The binder covered a patch of the CENP-V/GFA domain-containing protein from Rhizobiaceae made of strands and their neighbouring loops. The strands displayed arginine, lysine and glutamate side chains beside an isoleucine, while the loops offered glycine backbone, a lysine and adjacent aspartates.

Target sequence: MAKMEGGCRCGSVRWRIEGERIPRTYACHCLDCQTWSGSAFSQQAIVARERFECIGKVGQFDLPSSDGNRISNQFACPACFTRLYNTNTSRPGLVAIRAGTFDDSHQLTVVAHIWTKRKQPWLTIDERYPSWPEGAPQAELFRLIDAPVAGLSRK

The starting design was a 67-residue minibinder: NEPFIILSEKGLKKFEEMLDVMWEILKELNKAVDPDSEEDVKELAKATRIYYALYKLFKRIKRQTEQ

Here is the predicted structure of the unmutated complex.
Amino acid sequence: MAKMEGGCRCGSVRWRIEGERIPRTYACHCLDCQTWSGSAFSQQAIVARERFECIGKVGQFDLPSSDGNRISNQFACPACFTRLYNTNTSRPGLVAIRAGTFDDSHQLTVVAHIWTKRKQPWLTIDERYPSWPEGAPQAELFRLIDAPVAGLSRK
Amino acid sequence: NEPFIILSEKGLKKFEEMLDVMWEILKELNKAVDPDSEEDVKELAKATRIYYALYKLFKRIKRQTEQ
Repeated sequence: MAKMEGGCRCGSVRWRIEGERIPRTYACHCLDCQTWSGSAFSQQAIVARERFECIGKVGQFDLPSSDGNRISNQFACPACFTRLYNTNTSRPGLVAIRAGTFDDSHQLTVVAHIWTKRKQPWLTIDERYPSWPEGAPQAELFRLIDAPVAGLSRK
Repeated sequence: NEPFIILSEKGLKKFEEMLDVMWEILKELNKAVDPDSEEDVKELAKATRIYYALYKLFKRIKRQTEQ
């Protein structure tokens, strides 16, 4: 019966995910993610869209992906600007939830690191978990974070 | 080391149940509001923040119970 819940800083947008397992997360250290997060990296969990409920008005901001072939849909609270989750046209059944919006974010584990060649130098990465200097193969990353298989076009 | 509110197991369970009911009510409000109405969006945001305040209180009490 455990529920994971989170939301924006001001409380105007709240989300829940169904399930009893705490999501695994990954961190991206690339410069775009540093800029978008306003921090050393972005950290996210990926869940099936049907597991995700969200209450409150969200603002939507769309960007082409870095390779130009996909659109990243970014969702934030329009009142306090907390970025909450994103979707991508290449993965229509999946929601990437920004780890910092989990109320119990201290329970999250980072199990993979990508773009470590851009990692801020003060960070030490736990060597028990895989890391890549640039991107990781998507199938391997998703397996490590236990992301839904349906989002990868079941193979 | 601050003293804080302690509820019985029954009281804590009731508090959790109330929050789940509030969540369902918020879902109905979310469906009903006109997203282009500033008034509707403002009222939904207020209701959601009230829920969040109670949710935070619940979590703090639960943490004390689980020590």

Binder helix 1 lay against target residues including R14, R16, E53 and I55. The connecting loop met target K57, and helix 2 ran past target S12 and E5 to D103 and D104. Every verdict on binding here came from a prediction of the interface, so structures and outcomes alike were computed, not measured. Each mutant was built on and compared with the incumbent, the best design up to that point.

## Mutant 1: W23L

W23L, in helix 1, ranked far worse than the starting design. The tryptophan had rested against target R14, W15, R16, E53 and I55 and hydrogen-bonded to E53. With leucine, the binder could not be placed reliably, probably because the smaller side chain could neither span that surface nor donate the bond.

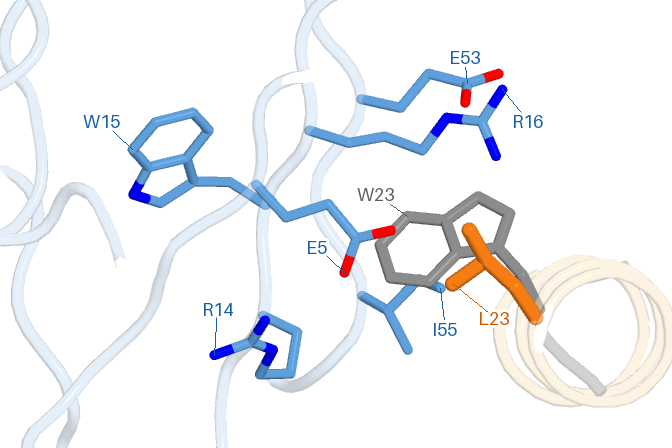
W23L, with the old side chain gray, the new one orange and target residues, including R14, R16 and E53, blue. Each close-up shows one of several predicted models, with close polar atoms joined by dashes; the text follows the consensus of the predictions, so the two can differ.

## Mutant 2: K27R+Y52F

K27R+Y52F left predicted affinity about level and was not kept. In helix 1, arginine preserved the salt bridge to target E53 but lost lysine's packing against E53 and I55. In helix 2, phenylalanine covered target G11 and R14 as tyrosine had, suggesting that the hydroxyl was dispensable.

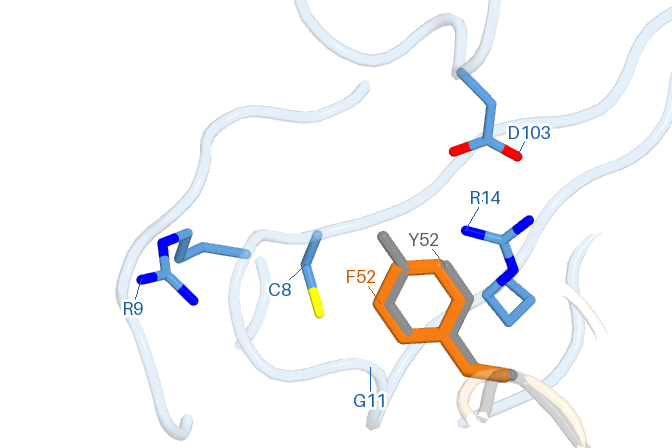
Y52F beside target G11, R14 and D103.

## Mutant 3: N30Q

The ranking hardly moved with N30Q in helix 1, so asparagine stayed. The longer glutamine retained the hydrogen bond to the target's G56 backbone and also reached that of C54, but no longer leaned on I55. The gain and loss may have cancelled.

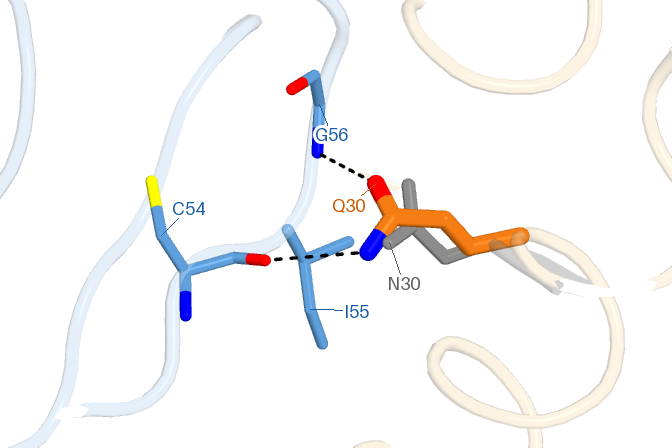
N30Q alongside target C54, I55 and G56.

## Mutant 4: W23D

Predicted affinity fell sharply with W23D, and no dependable binding geometry emerged. Aspartate removed the broad ring that had lain across the target's strands, and its charge might also have repelled target E53. Since neutral leucine fared badly too, losing the indole was the simpler explanation.

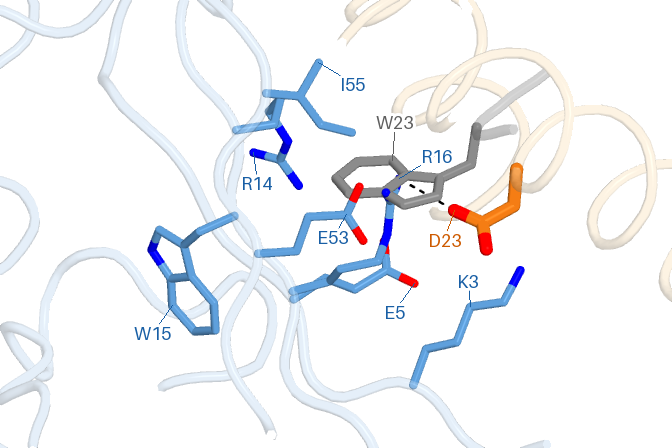
W23D among target R14, W15, R16, E53 and I55.

## Mutant 5: A45L+R49M+Y51K+K59E

A45L+R49M+Y51K+K59E, all in helix 2, was expected to hurt badly. Binder A45 had grazed target S12, R49 had engaged the target's C10–S12 loop, Y51 had hydrogen-bonded to target E5 and R16, and K59 had paired with target D104. The mutant's placement was uncertain, and no single substitution could be blamed.

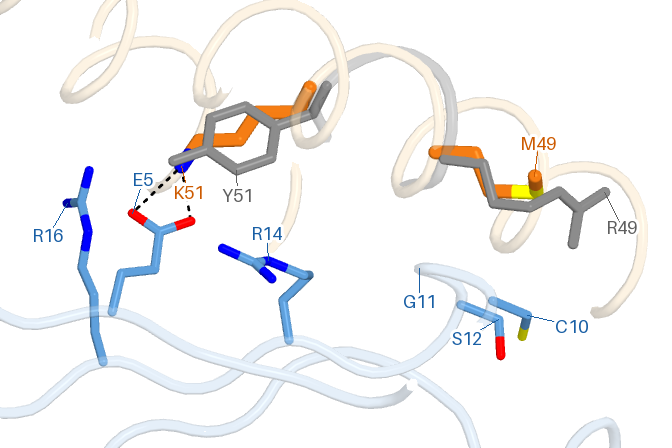
Y51K and R49M with target E5, C10, G11, S12 and R16.

## Mutant 6: Y55K

Y55K, in helix 2, ranked about even with the incumbent and was set aside. Tyrosine had touched target E5 and D103, hydrogen-bonding to the latter. Lysine gave up D103 and formed a salt bridge with E5, a gain perhaps offset by its approach to the target's positive R16.

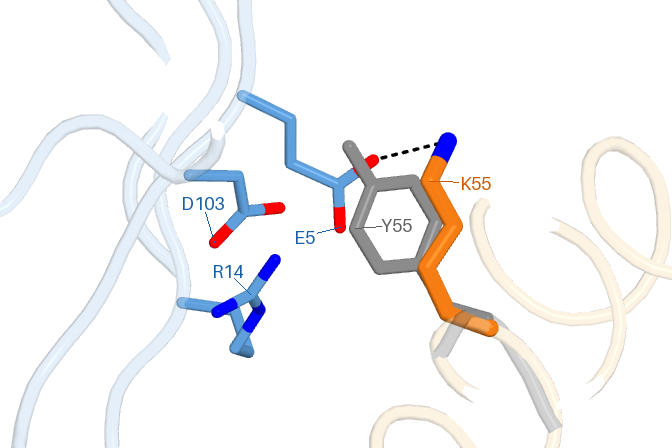
Y55K near target E5, R14 and D103.

## Mutant 7: I6T+T48V

Predicted affinity rose with I6T+T48V, which became the incumbent. Binder position 6, in a loop, had no lasting target contact either way. In helix 2, T48 had rested on target S12 and R14, and valine extended that packing to V13 and I55. Exchanging a hydroxyl for a methyl plausibly suited those nonpolar neighbours, although T48V was never tested alone.

Elsewhere, binder L44 gained contact with target G56. Binder K27 and N30 drew away from target I55, and binder P35 lost its backbone hydrogen bond to target K57.

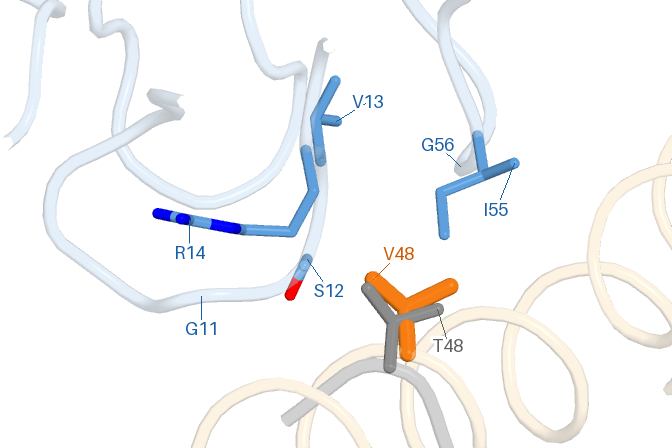
T48V amid target S12, V13, R14 and I55.

## Mutant 8: V33A

V33A, in the connecting loop, made no appreciable difference to the ranking, and the incumbent stood. Alanine lost valine's packing against target K57, while the backbone of binder P35 regained its hydrogen bond to that lysine, possibly compensating.

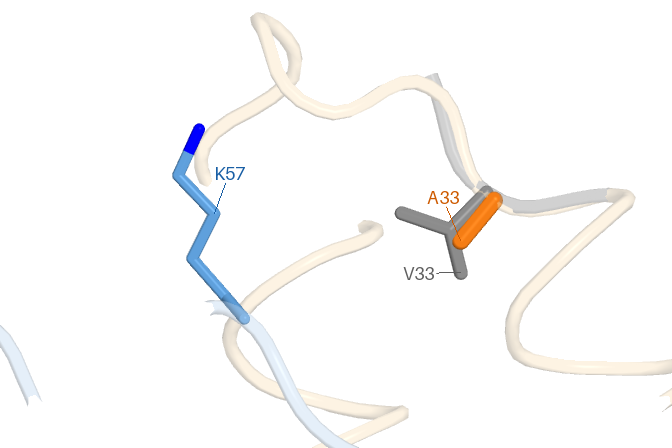
V33A next to target K57.

## Mutant 9: Y55R

Y55R ranked worse. Arginine replaced tyrosine's hydrogen bond and packing at target D103 with salt bridges to E5 and D103, but brought positive charge near target R14. Repulsion may have outweighed the new pairing. Lysine here had approached target R16 without a net penalty, however, so the contacts explained the difference only partly.

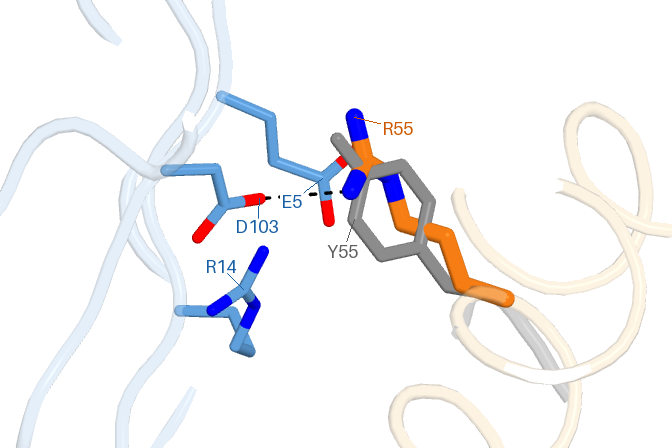
Y55R with target E5, R14 and D103.

## Mutant 10: E16D+N30Y+V41A+Y52E

E16D+N30Y+V41A+Y52E was expected to hurt. In helix 1, position 16 stayed off the interface, and Y30 lay against target G56 without asparagine's hydrogen bonds to G56 and K57. In helix 2, A41 no longer reached target K57, while E52 formed a salt bridge with target R14 but left G11.

Binder L44, V48 and Y55 also lost interactions, and binder K56 came near the like-charged target R14. Together these costs apparently exceeded the value of the new bridge and of binder K27's return to target I55.

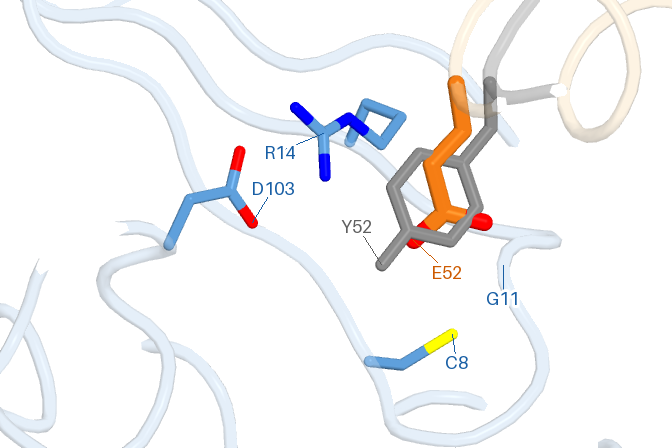
Y52E beside target G11, R14 and D103.

## Mutant 11: D20E

Predicted affinity held steady with D20E in helix 1, which was not adopted. Glutamate kept the salt bridges to target K3 and R16, and binder K27 regained packing on target I55. This basic patch seemed to accept an acid of either length.

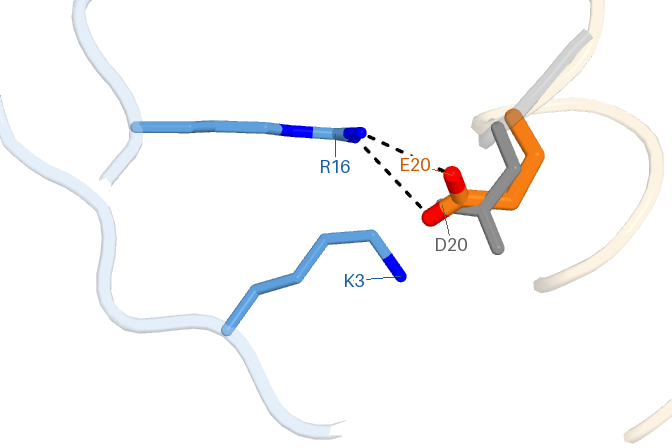
D20E with target K3 and R16.

## Mutant 12: D20Q+L44W+V48H+K59S

D20Q+L44W+V48H+K59S ranked far below the incumbent and yielded no trustworthy complex. It removed the charges through which binder D20 had paired with target K3 and R16, and binder K59 with target D104. It also put larger rings where helix 2 had fitted against target S12–R14 and I55–K57. Lost pairing, crowding or both could have been responsible.

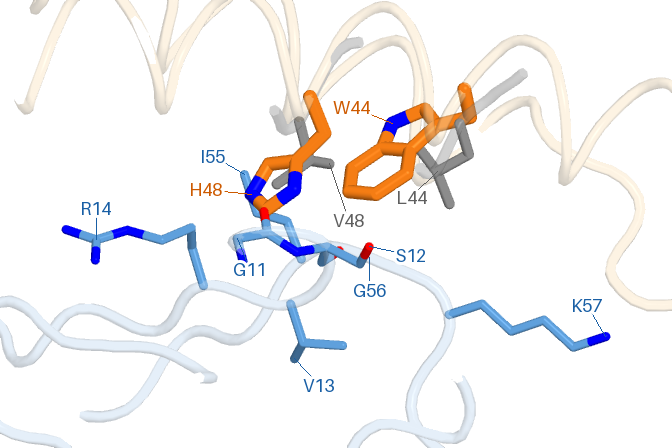
V48H and L44W among target S12, V13, R14, I55, G56 and K57.

## Mutant 13: L26F+Y51N

With L26F+Y51N, predicted affinity fell. Phenylalanine in helix 1 met target I55 as leucine had, but the short N51 lost tyrosine's hold on target E5 and R16. Binder V48 also left target V13 and binder Y55 lost its bond to target D103, though binder N30 gained packing on target K57. Y51N looked the likelier cause but was not isolated.

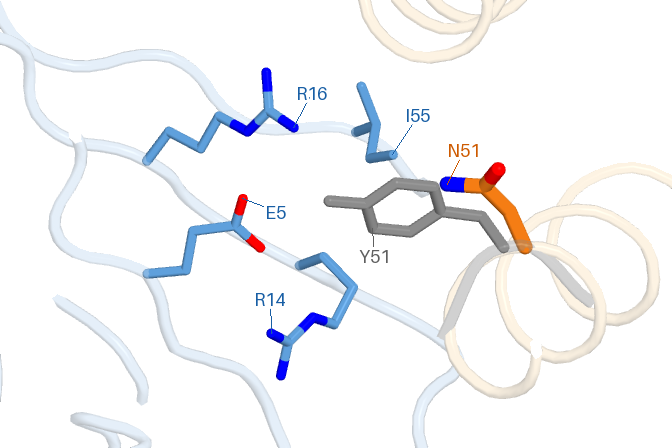
Y51N near target E5, R14 and R16.

## Mutant 14: E16H+L19A+N30Y+Y51L

A large drop in predicted affinity followed E16H+L19A+N30Y+Y51L, leaving the binder's position unresolved. In helix 1, E16 had made no lasting contact and L19 had only brushed target R16. The side-chain hydrogen bonds from binder N30 to target G56, and from binder Y51 to target E5 and R16, were more obvious losses, though their shares were unknown.

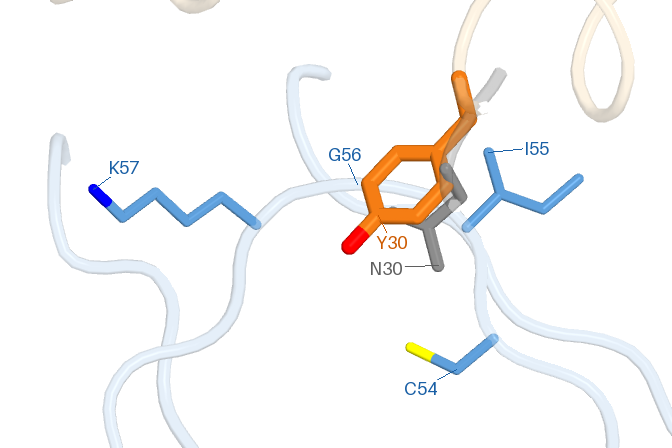
N30Y alongside target C54, I55, G56 and K57.

## Mutant 15: W23Y+V41Y+Y51D+Y55N

W23Y+V41Y+Y51D+Y55N was expected to hurt severely, and its new contacts could not be assigned. It shrank the ring lying on the target's strands, added bulk beside target K57 and removed the tyrosines that had reached target E5, R16 and D103. With so much altered, it said little about W23Y by itself.

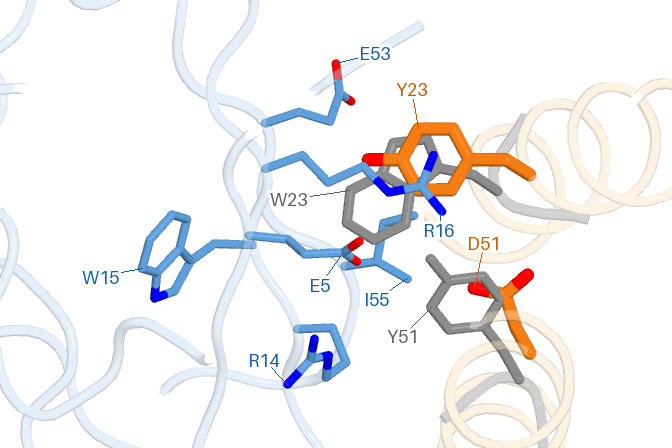
W23Y and Y51D amid target E5, R14, R16, E53 and I55.

## Mutant 16: Y51H+Y52F

Y51H+Y52F ranked much worse, with no reliable bound arrangement. Phenylalanine at binder position 52 had earlier preserved packing on target G11 and R14, albeit in another background, so suspicion fell on Y51H. Histidine, aromatic and polar but shorter than tyrosine, may have been unable to link target E5 and R16.

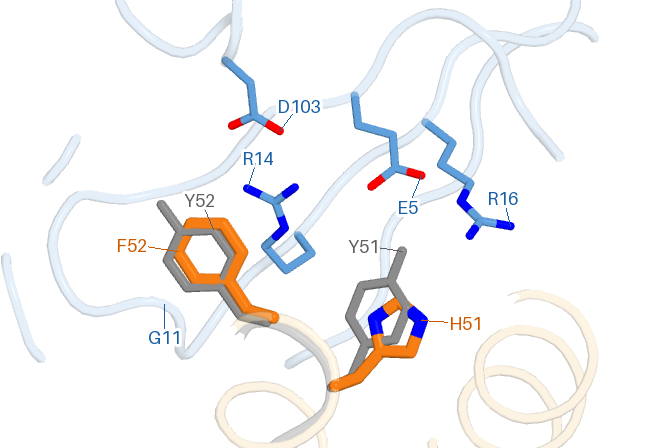
Y52F and Y51H with target E5, G11, R14 and R16.

## Mutant 17: P35S

P35S, in the connecting loop, was expected to help and was carried forward. The incumbent's proline had no persistent target contact, and serine only skimmed target K57. However, the backbone of binder V33 gained a hydrogen bond to K57, and binder K27 settled against target I55. Removing proline's constraint may have let the loop seat better.

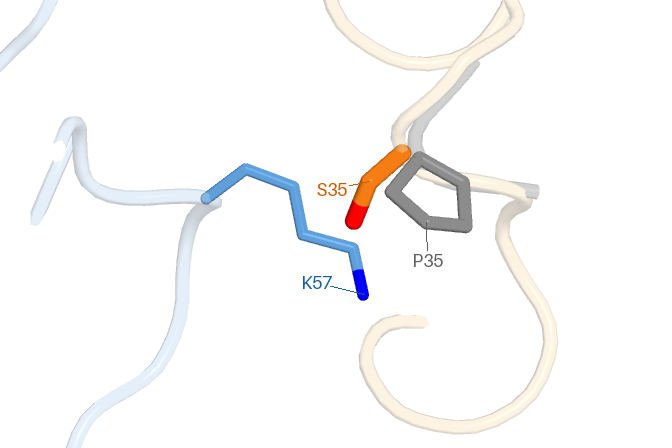
P35S next to target K57.

## Mutant 18: K10E+V33A+K59R+Q64D

K10E+V33A+K59R+Q64D ranked better and replaced the incumbent. In helix 2, R59 formed salt bridges with target D103 and D104, where lysine had reached only D104. In the loop, A33 kept the backbone bond to target K57 without valine's packing, and binder K27 slipped off target I55.

Positions 10 in helix 1 and 64 in helix 2 remained outside the interface. Arginine's broad charged group offered the most direct explanation, but the added acids could have acted through overall charge or helix stability.

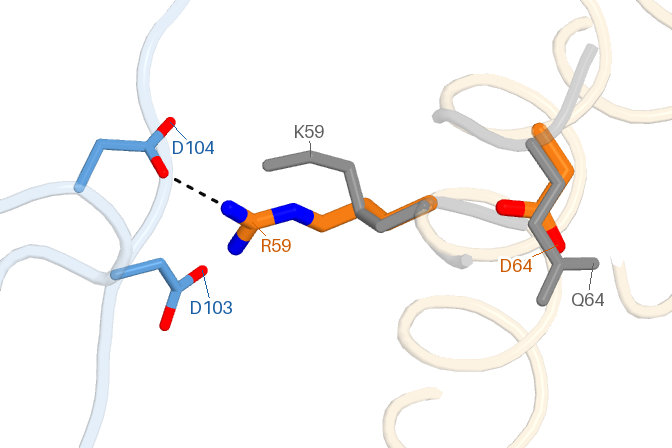
K59R and Q64D with target D103 and D104.

## Mutant 19: N30R

Predicted affinity fell with N30R. Arginine hydrogen-bonded to the target's C54 backbone but gave up asparagine's bonds to G56 and K57. Binder A33 also lost its bond to target K57, and binder A45 its packing on target S12. Glutamine had reached C54 while retaining G56, suggesting that the hold on the G56–K57 loop was what mattered.

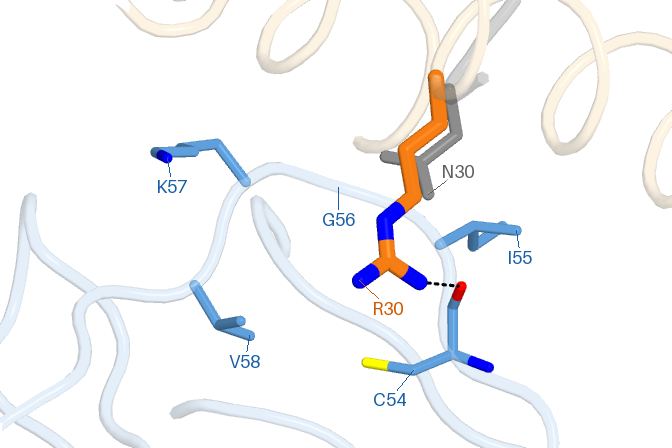
N30R alongside target C54, I55, G56 and K57.

## The resulting design

Mutant 18 was the best overall. It carried I6T+K10E+V33A+P35S+T48V+K59R+Q64D, ranked far better than the starting design and had a confidently predicted interface.

Final sequence: NEPFITLSEEGLKKFEEMLDVMWEILKELNKAADSDSEEDVKELAKAVRIYYALYKLFRRIKRDTEQ

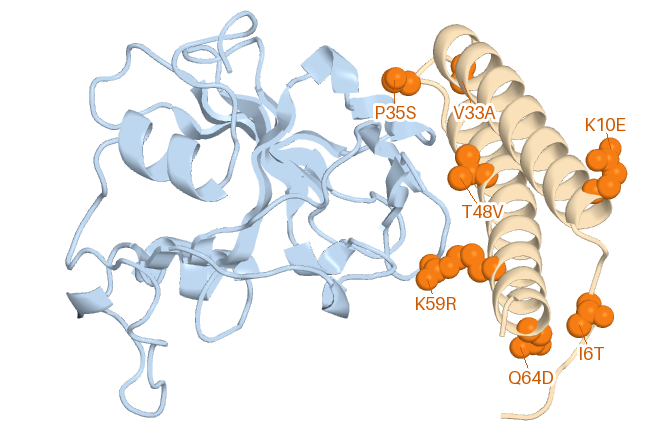
The final complex, with the target pale blue, the binder pale orange and side chains that differ from the start as orange spheres.

The predictions favored an interface built around binder W23, spread across the target's strands and bonded to E53, and binder Y51, linking target E5 and R16. Single substitutions supported the role of W23. The case for Y51 was indirect: every mutant that replaced it ranked worse, but each carried other changes.

Around that centre, they favored an acid at binder position 20 for target K3 and R16, a base at 27 for target E53, and an amide at 30 for the target's G56 backbone. Either tyrosine or phenylalanine at 52 could cover target G11 and R14. Serine at 35 was expected to help on its own. Compact, nonpolar V48 against target V13 and I55, and R59 against target D103 and D104, each came with a predicted gain shared with other substitutions.

The predictions argued against shrinking binder W23 or Y51, against arginine at 30 or 55, and more tentatively against bulky rings at 44 and 48. On a surface where acids and bases lay so close together, a new salt bridge was no assurance of higher predicted affinity, particularly when it replaced a well-placed aromatic ring.